# Replacing side chains in a minibinder for a DesA/ISL3 tail domain protein

A lone tryptophan stands out among the arginines and leucines of a helical site on our target, a DesA/ISL3 alpha bundle tail domain-containing protein from Pseudomonadota. Facing it is a 90-residue minibinder.

Target sequence: MLNAIIANRYELMANYARRIHRAALVEWLRLRAQGHSVELANLRSARRWLHRDARHIPTAQQRQASSAIQQSQVLTELVTMREQLRQLWTPSGESAEQLVAHLQAWLKKAEASGSETLHQFAAMLRAVRT

Starting binder: SSVSPELRRLQNILAKFFENVDRVGADDLADEVTDILFEKGDEFEDAVEDNGGEITPEADAQLAKDLIDAIEELKQRPKKAALIDEIEAQ

The two are predicted to dock like this:
């Protein structure tokens, strides 16, 4: 499982980014339906950046993206979990056993969450083949 | 402070749609719907801003109708119609 996930990491992270984009659409509709005009404007102005790697967001847009994420528990959780998942292929000196433990902890956290997005992505990770 | 019934209906339609698409693995369709709905939503918000920024229940109802119509149009495309029929049969 771990080796298959690392081998497919670019595809998996592209899929994760698309799921953040879908979650942002759902959040936009929720904010509109509730009449939360300020939060809606923040989300709309940042929406093209929310799902991108922070290193790929222009400096001028980083505060805007961070503000839009932080106003939403859903988006905050998804972005936080994405960064934790990236640790599996970030050089760190960790052993293969430590990386497997990180993956299992990540999956357990995702499956225990209230997020359908995280449940579905965890199922996708468990199904990844080399 | 009242929430448009049309927007609530759209939220339910979209939630069920994404749930069903994920079950059958139709990620490309989900991505296309997401992109189209965001683009139409942006055009709507731009039009609202150009007309003074007032958001009314009537405007929200029209937005919801336009977005539902966009989803239904995608269902009518021959290749995607077959996929959507499979999803809804689940």
């Amino acid at each position: 499982m771990l080796n298959a996930i690392i081998a497919n990491r670019y595809e998996l992270m592209a899929n994760y980014a698309r799921r953040i984009h879908r979650a942002a659409l759902v959040e936009w509709l929720r904010l509109r339906a509730q009449g939360h005009s300020v939060e809606l404007a923040n989300l709309r102005s940042a929406r093209r950046w929310l799902h991108r790697d922070a290193r790929h967001i222009p400096t001028a847009q980083q505060r805007q993206a961070s503000s839009a994420i932080q106003q939403s528990q859903v988006l905050t959780e998804l972005v936080t979990m994405r960064e934790q998942l990236r640790q599996l292929w970030t050089p760190s000196g960790e052993s293969a056993e430590q990386l497997v433990a990180h993956l299992q902890a990540w999956l357990k956290k995702a499956e225990a969450s209230g997020s359908e997005t995280l449940h579905q992505f965890a199922a996708m990770l468990r199904a990844v083949r080399t | 402070s009242s929430v448009s019934p049309e927007l609530r209906r759209l939220q339910n339609i979209l939630a069920k749609f994404f749930e069903n698409v994920d079950r059958v693995g139709a990620d490309d369709l989900a991505d296309e719907v997401t992109d189209i709905l965001f683009e139409k939503g942006d055009e709507f918000e731009d039009a609202v801003e150009d007309n003074g920024g007032e958001i009314t229940p009537e405007a929200d109802a029209q937005l919801a109708k336009d977005l539902i119509d966009a989803i239904e149009e995608l269902k009518q495309r021959p290749k995607k119609a077959a996929l959507i029929d499979e999803i809804e049969a689940q």

All structures and effects on binding here are computed, not measured. Each step makes replacements in the baseline, the best binder so far, and is compared with it.

## Step 1: E to R at position 45

In binder helix 2, E45 rests against target W28 and R44 and forms a salt bridge with R32. What does arginine here do to predicted affinity?

Result: It reduces it sharply, and E45 stays. No reliable bound structure emerges, probably because a positive charge between two target arginines turns attraction into repulsion.

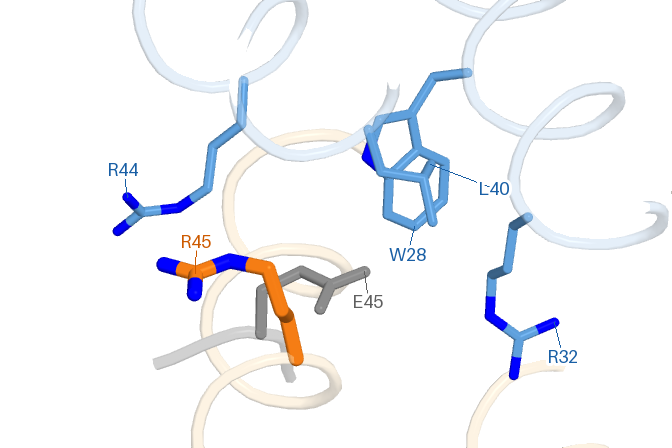
E to R at position 45, with the old side chain gray, the new one orange and target W28, R32, L40 and R44 blue. Here and below, any dashes link polar atoms that lie close in one sampled model; the text goes by what most predictions agree on, which may be fewer bonds.

## Step 2: F to L at position 38, D to E at position 46

On helix 2, binder F38 touches target H21, A24, L25 and R47, while binder D46 pairs with target R44. Do these replacements improve predicted binding?

Result: No, this is a large regression, and neither is kept. The binder's placement becomes uncertain. Leucine may underfill the ring's space, or the longer acid may fit poorly.

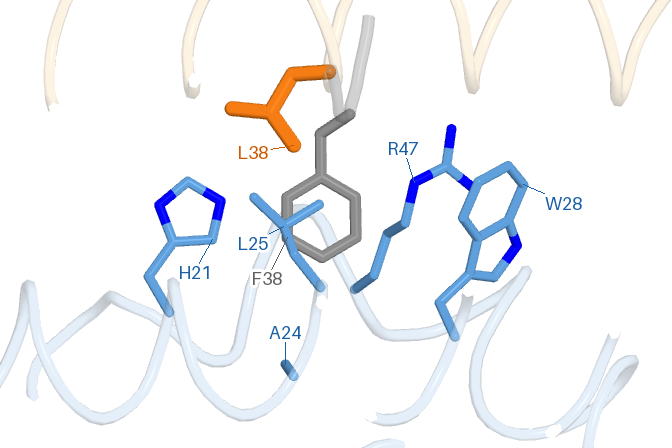
F to L at position 38, beside target H21, A24, L25, W28 and R47.

## Step 3: L to M at position 10

Binder L10, in helix 1, only grazes target L29. What does methionine do to the modelled interaction?

Result: Nothing notable; the interaction holds, and L10 stays. M10 finds no lasting target contact, and contacts elsewhere come and go. The position seems peripheral.

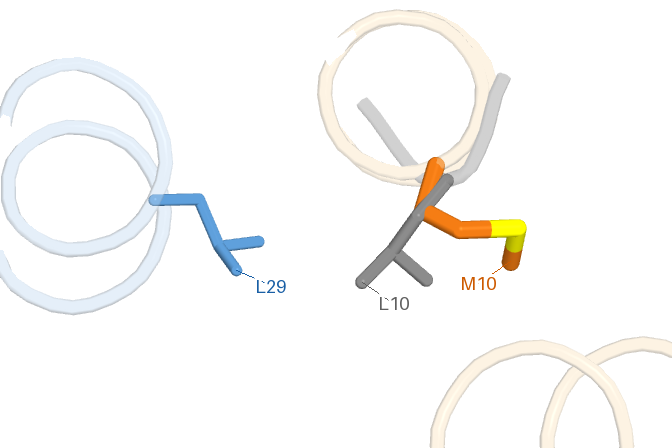
L to M at position 10, near target L29.

## Step 4: D to N at position 42, D to Y at position 46

Both binder aspartates form salt bridges with target R44. D42 also makes a backbone hydrogen bond with it and pairs with target R47. Is this variant predicted to outperform the baseline?

Result: No, it underperforms badly and is dropped. No dependable complex is predicted. Removing two negative charges beside arginines is the likely cause, though each one's share is unknown.

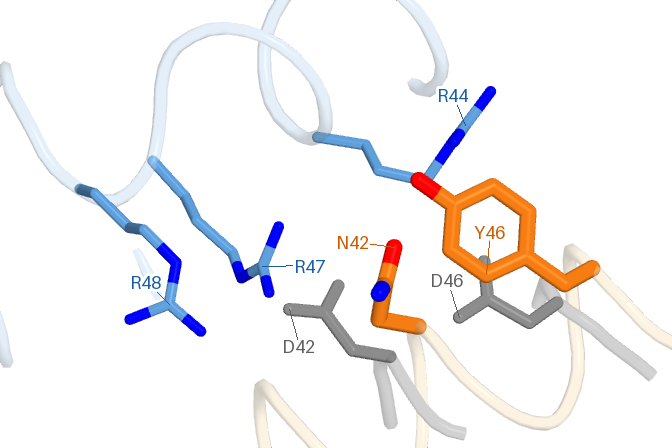
D to N at position 42 and D to Y at position 46, with target R44, R47 and R48.

## Step 5: D to W at position 31, F to Y at position 38

On helix 2, binder D31 lies against target R18 in a salt bridge, and binder F38 covers the patch around target A24. Is binding expected to be better or worse?

Result: Far worse, with no trustworthy bound arrangement, so the baseline stands. The lost charge, tryptophan's bulk or a buried tyrosine hydroxyl could each be responsible.

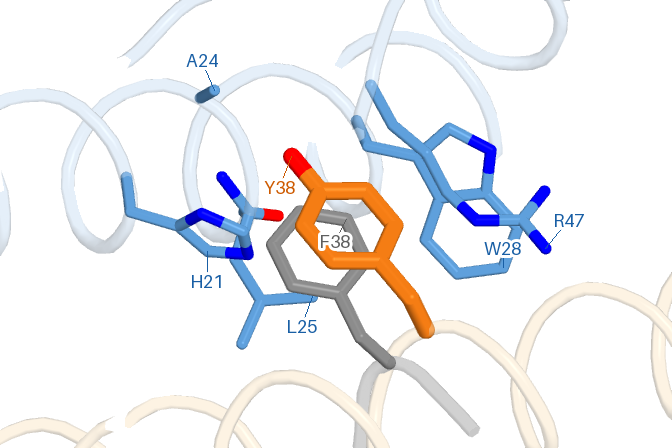
F to Y at position 38, facing target H21, A24, L25, W28 and R47.

## Step 6: E to R at position 49

Binder E49, in helix 2, forms another salt bridge with target R44. Would switching to arginine improve predicted binding?

Result: No, it is a setback, and E49 stays. R49 puts a positive charge close to target R44, which probably repels it. Binder L63 and L67 also lose touch with target W28.

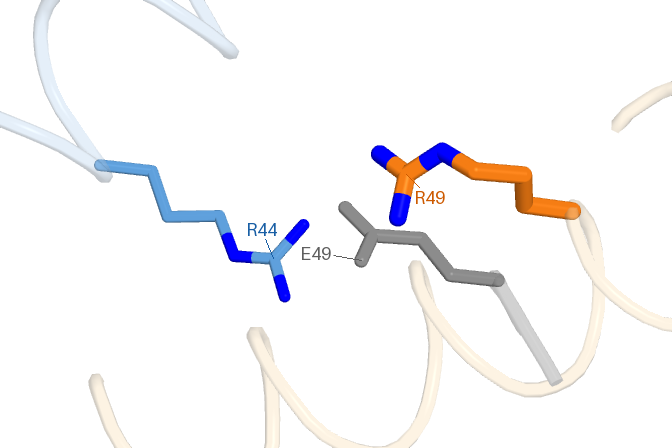
E to R at position 49, beside target R44.

## Step 7: I to W at position 55

I55, in a binder loop, just brushes target R32. What does tryptophan do to predicted affinity?

Result: It raises it, and this variant becomes the baseline. W55 lies against target R32, plausibly because a broad aromatic ring suits arginine's flat, charged end. Among other shifts, binder D28 gains a salt bridge with target R18.

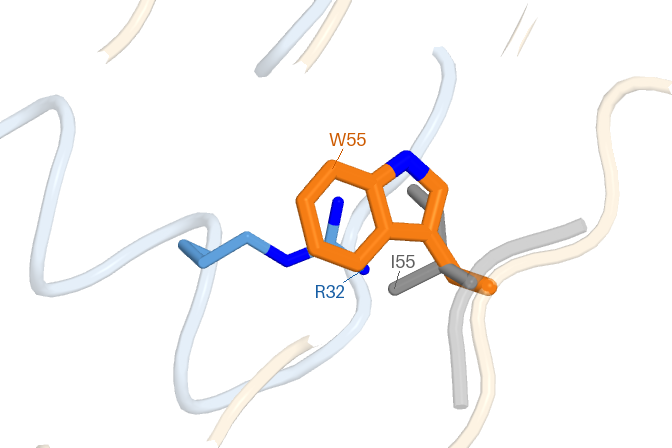
I to W at position 55, beside target R32.

## Step 8: E to Q at position 19

Binder E19, in helix 1, sits near the like charge of target E116 and makes a backbone hydrogen bond with target Q120. Is glutamine an improvement in computed binding?

Result: No, it is neither better nor worse, so E19 stays. Q19 keeps the hydrogen bond and removes the charge, suggesting that the repulsion costs little.

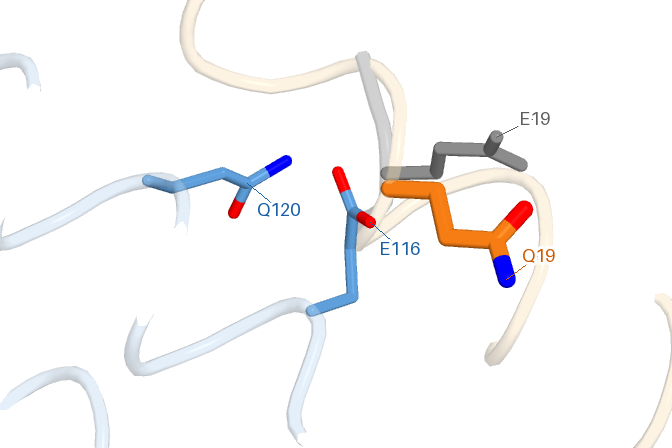
E to Q at position 19, with target E116 and Q120.

## Step 9: E to K at position 49

Binder E49 still pairs with target R44. What does lysine do to the predicted interaction?

Result: It loosens it and is not kept. K49 holds no stable target contact, and two salt bridges elsewhere disappear. As with arginine, losing the attraction to R44 is the likely cost.

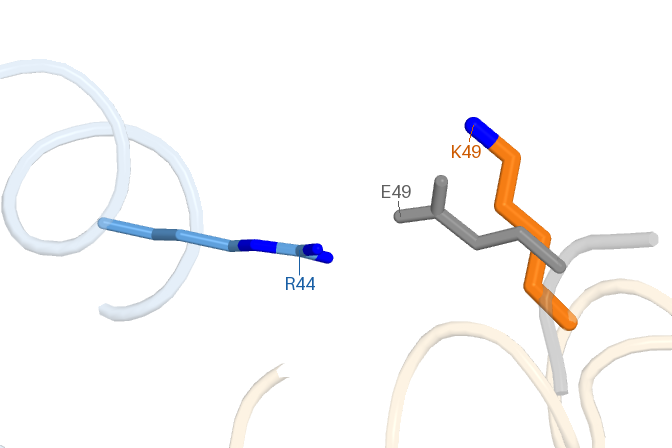
E to K at position 49, near target R44.

## Step 10: T to Y at position 34, F to S at position 38

On helix 2, binder T34 and F38 both touch target H21 and L25, and F38 also reaches target A24, W28 and R47. Does this variant outperform the baseline in modelled binding?

Result: No, it falls far short and is discarded. The binder cannot be placed with confidence. Serine may leave a hollow, tyrosine may crowd the target helix, or both.

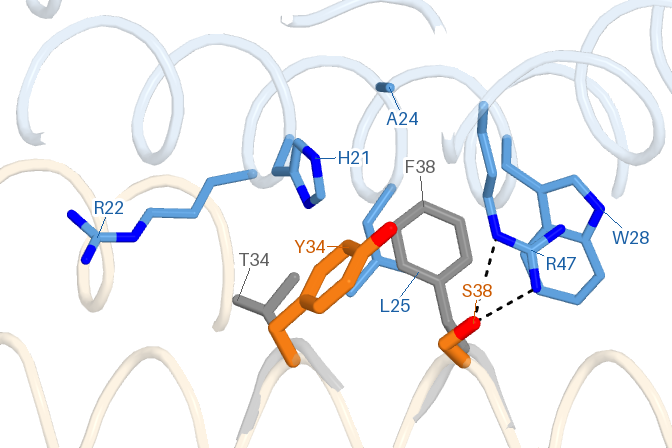
T to Y at position 34 and F to S at position 38, with target H21, R22, A24, L25, W28 and R47.

## Step 11: E to K at position 49, W to I at position 55

Binder E49 pairs with target R44, and binder W55 leans on target R32. Is this variant predicted to bind better or worse?

Result: Much worse, so the baseline holds. K49 has no steady partner, although I55 still touches R32. The drop exceeds that of lysine alone, suggesting that the large ring offers something isoleucine cannot.

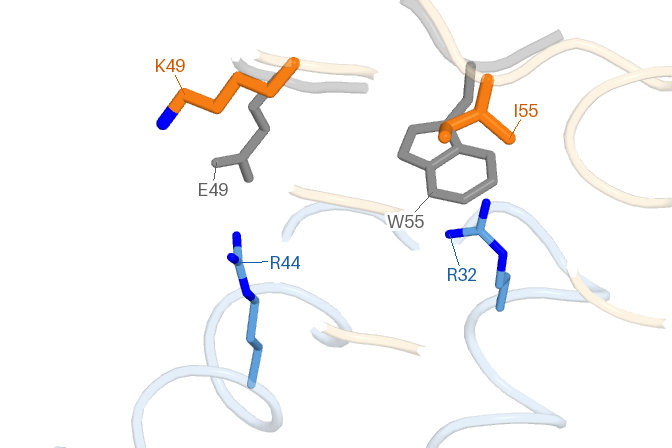
E to K at position 49 and W to I at position 55, with target R32 and R44.

## Step 12: T to V at position 34

Binder T34 sits against target H21 and L25. Would swapping in valine improve predicted binding?

Result: Yes, and V34 joins the baseline. It touches both residues and also target R22. Valine has nearly threonine's shape, with a methyl for the hydroxyl, which probably suits the nonpolar surface around L25.

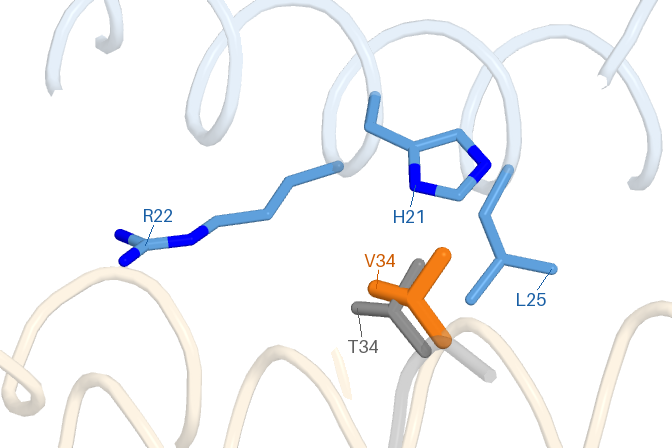
T to V at position 34, facing target H21, R22 and L25.

## Step 13: Q to L at position 11

Binder Q11, in helix 1, skims target L29, R30 and A33. What does leucine do to computed affinity?

Result: It reduces it, and Q11 stays. L11 meets target V26 and L29, but among other shifts, binder F18 loses target L25 and V26. The added packing may not repay the loss of glutamine's polar end.

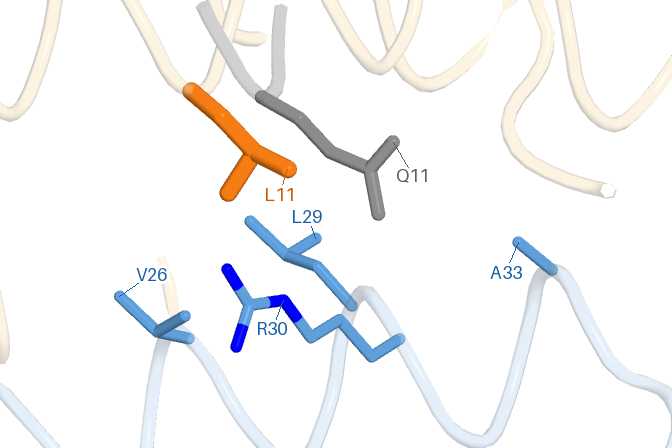
Q to L at position 11, with target V26, L29, R30 and A33.

## Step 14: D to E at position 27, L to F at position 63

Binder D27, in helix 2, forms a salt bridge with target R22. Binder L63, in helix 3, touches target W28. Do these replacements improve predicted binding?

Result: Yes, and both enter the baseline. E27 only grazes target R18 and R22, while F63 settles on target L29 and R32, and binder D42 gains contact with target W28. The ring's wider coverage is a plausible reason, but neither replacement is tested alone.

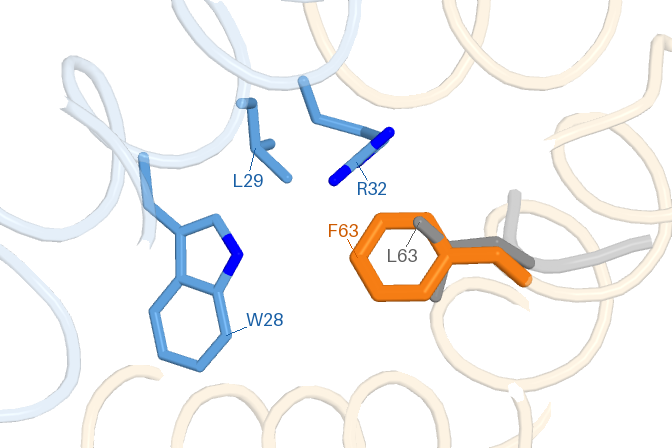
L to F at position 63, with target W28, L29 and R32.

## Step 15: D to S at position 28

Binder D28, in helix 2, forms a salt bridge with target R18. What does serine do to the modelled interaction?

Result: It loosens it greatly, and D28 stays. S28 makes no lasting target contact, and binder F18 and E19 each lose one. The charge pair may help seat this end of the binder.

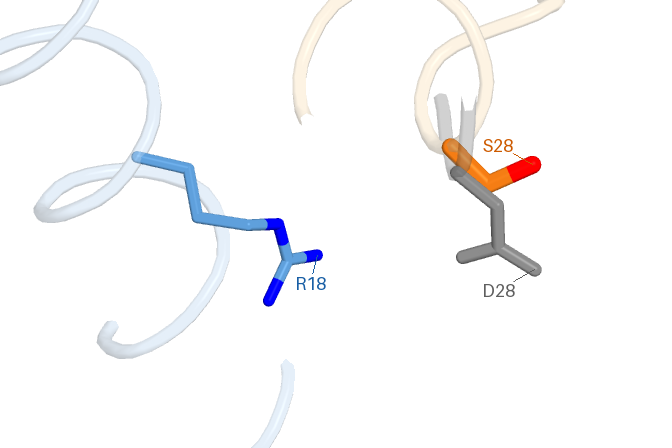
D to S at position 28, near target R18.

## Step 16: Q to M at position 11

Binder Q11 now rests on target L29. Is the methionine variant expected to outperform the baseline?

Result: No, it underperforms and is dropped. M11 touches both L29 and R30 of the target, so the contacts do not explain the loss. As with leucine, a nonpolar side chain seems less suitable here.

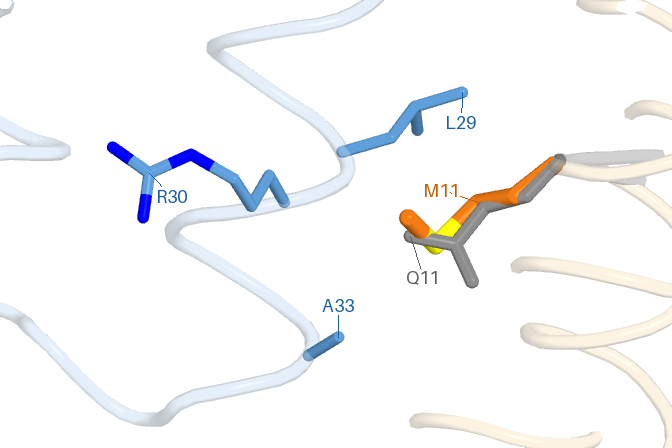
Q to M at position 11, with target L29, R30 and A33.

## What the target wants from a binder

The best design carries E27, V34, W55 and F63. It is predicted to bind far better than the start, with a confidently modelled interface.

Final binder: SSVSPELRRLQNILAKFFENVDRVGAEDLADEVVDILFEKGDEFEDAVEDNGGEWTPEADAQFAKDLIDAIEELKQRPKKAALIDEIEAQ

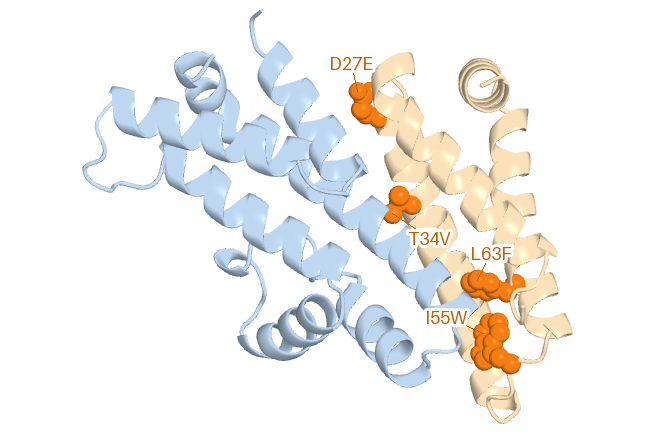
The final complex, with the target pale blue, the binder pale orange and side chains that differ from the start as orange spheres.

The predictions favor a nonpolar center flanked by acids. Binder L14, F18, V34, L37 and F38 cover the target helix around L25. Valine does better than threonine at position 34, and phenylalanine looks worth keeping at 38, although it is never replaced alone. On one flank, binder D28 and D31 pair with target R18. On the other, binder D42, E45, D46 and E49 meet target R32, R44 and R47.

The predictions also favor aromatic rings against target R32: tryptophan at position 55 and, less certainly, phenylalanine at 63. They argue against positive charges at 45 or 49, removing acids that face target R18 or R44, and trading glutamine for leucine or methionine at 11, even though that adds local contact.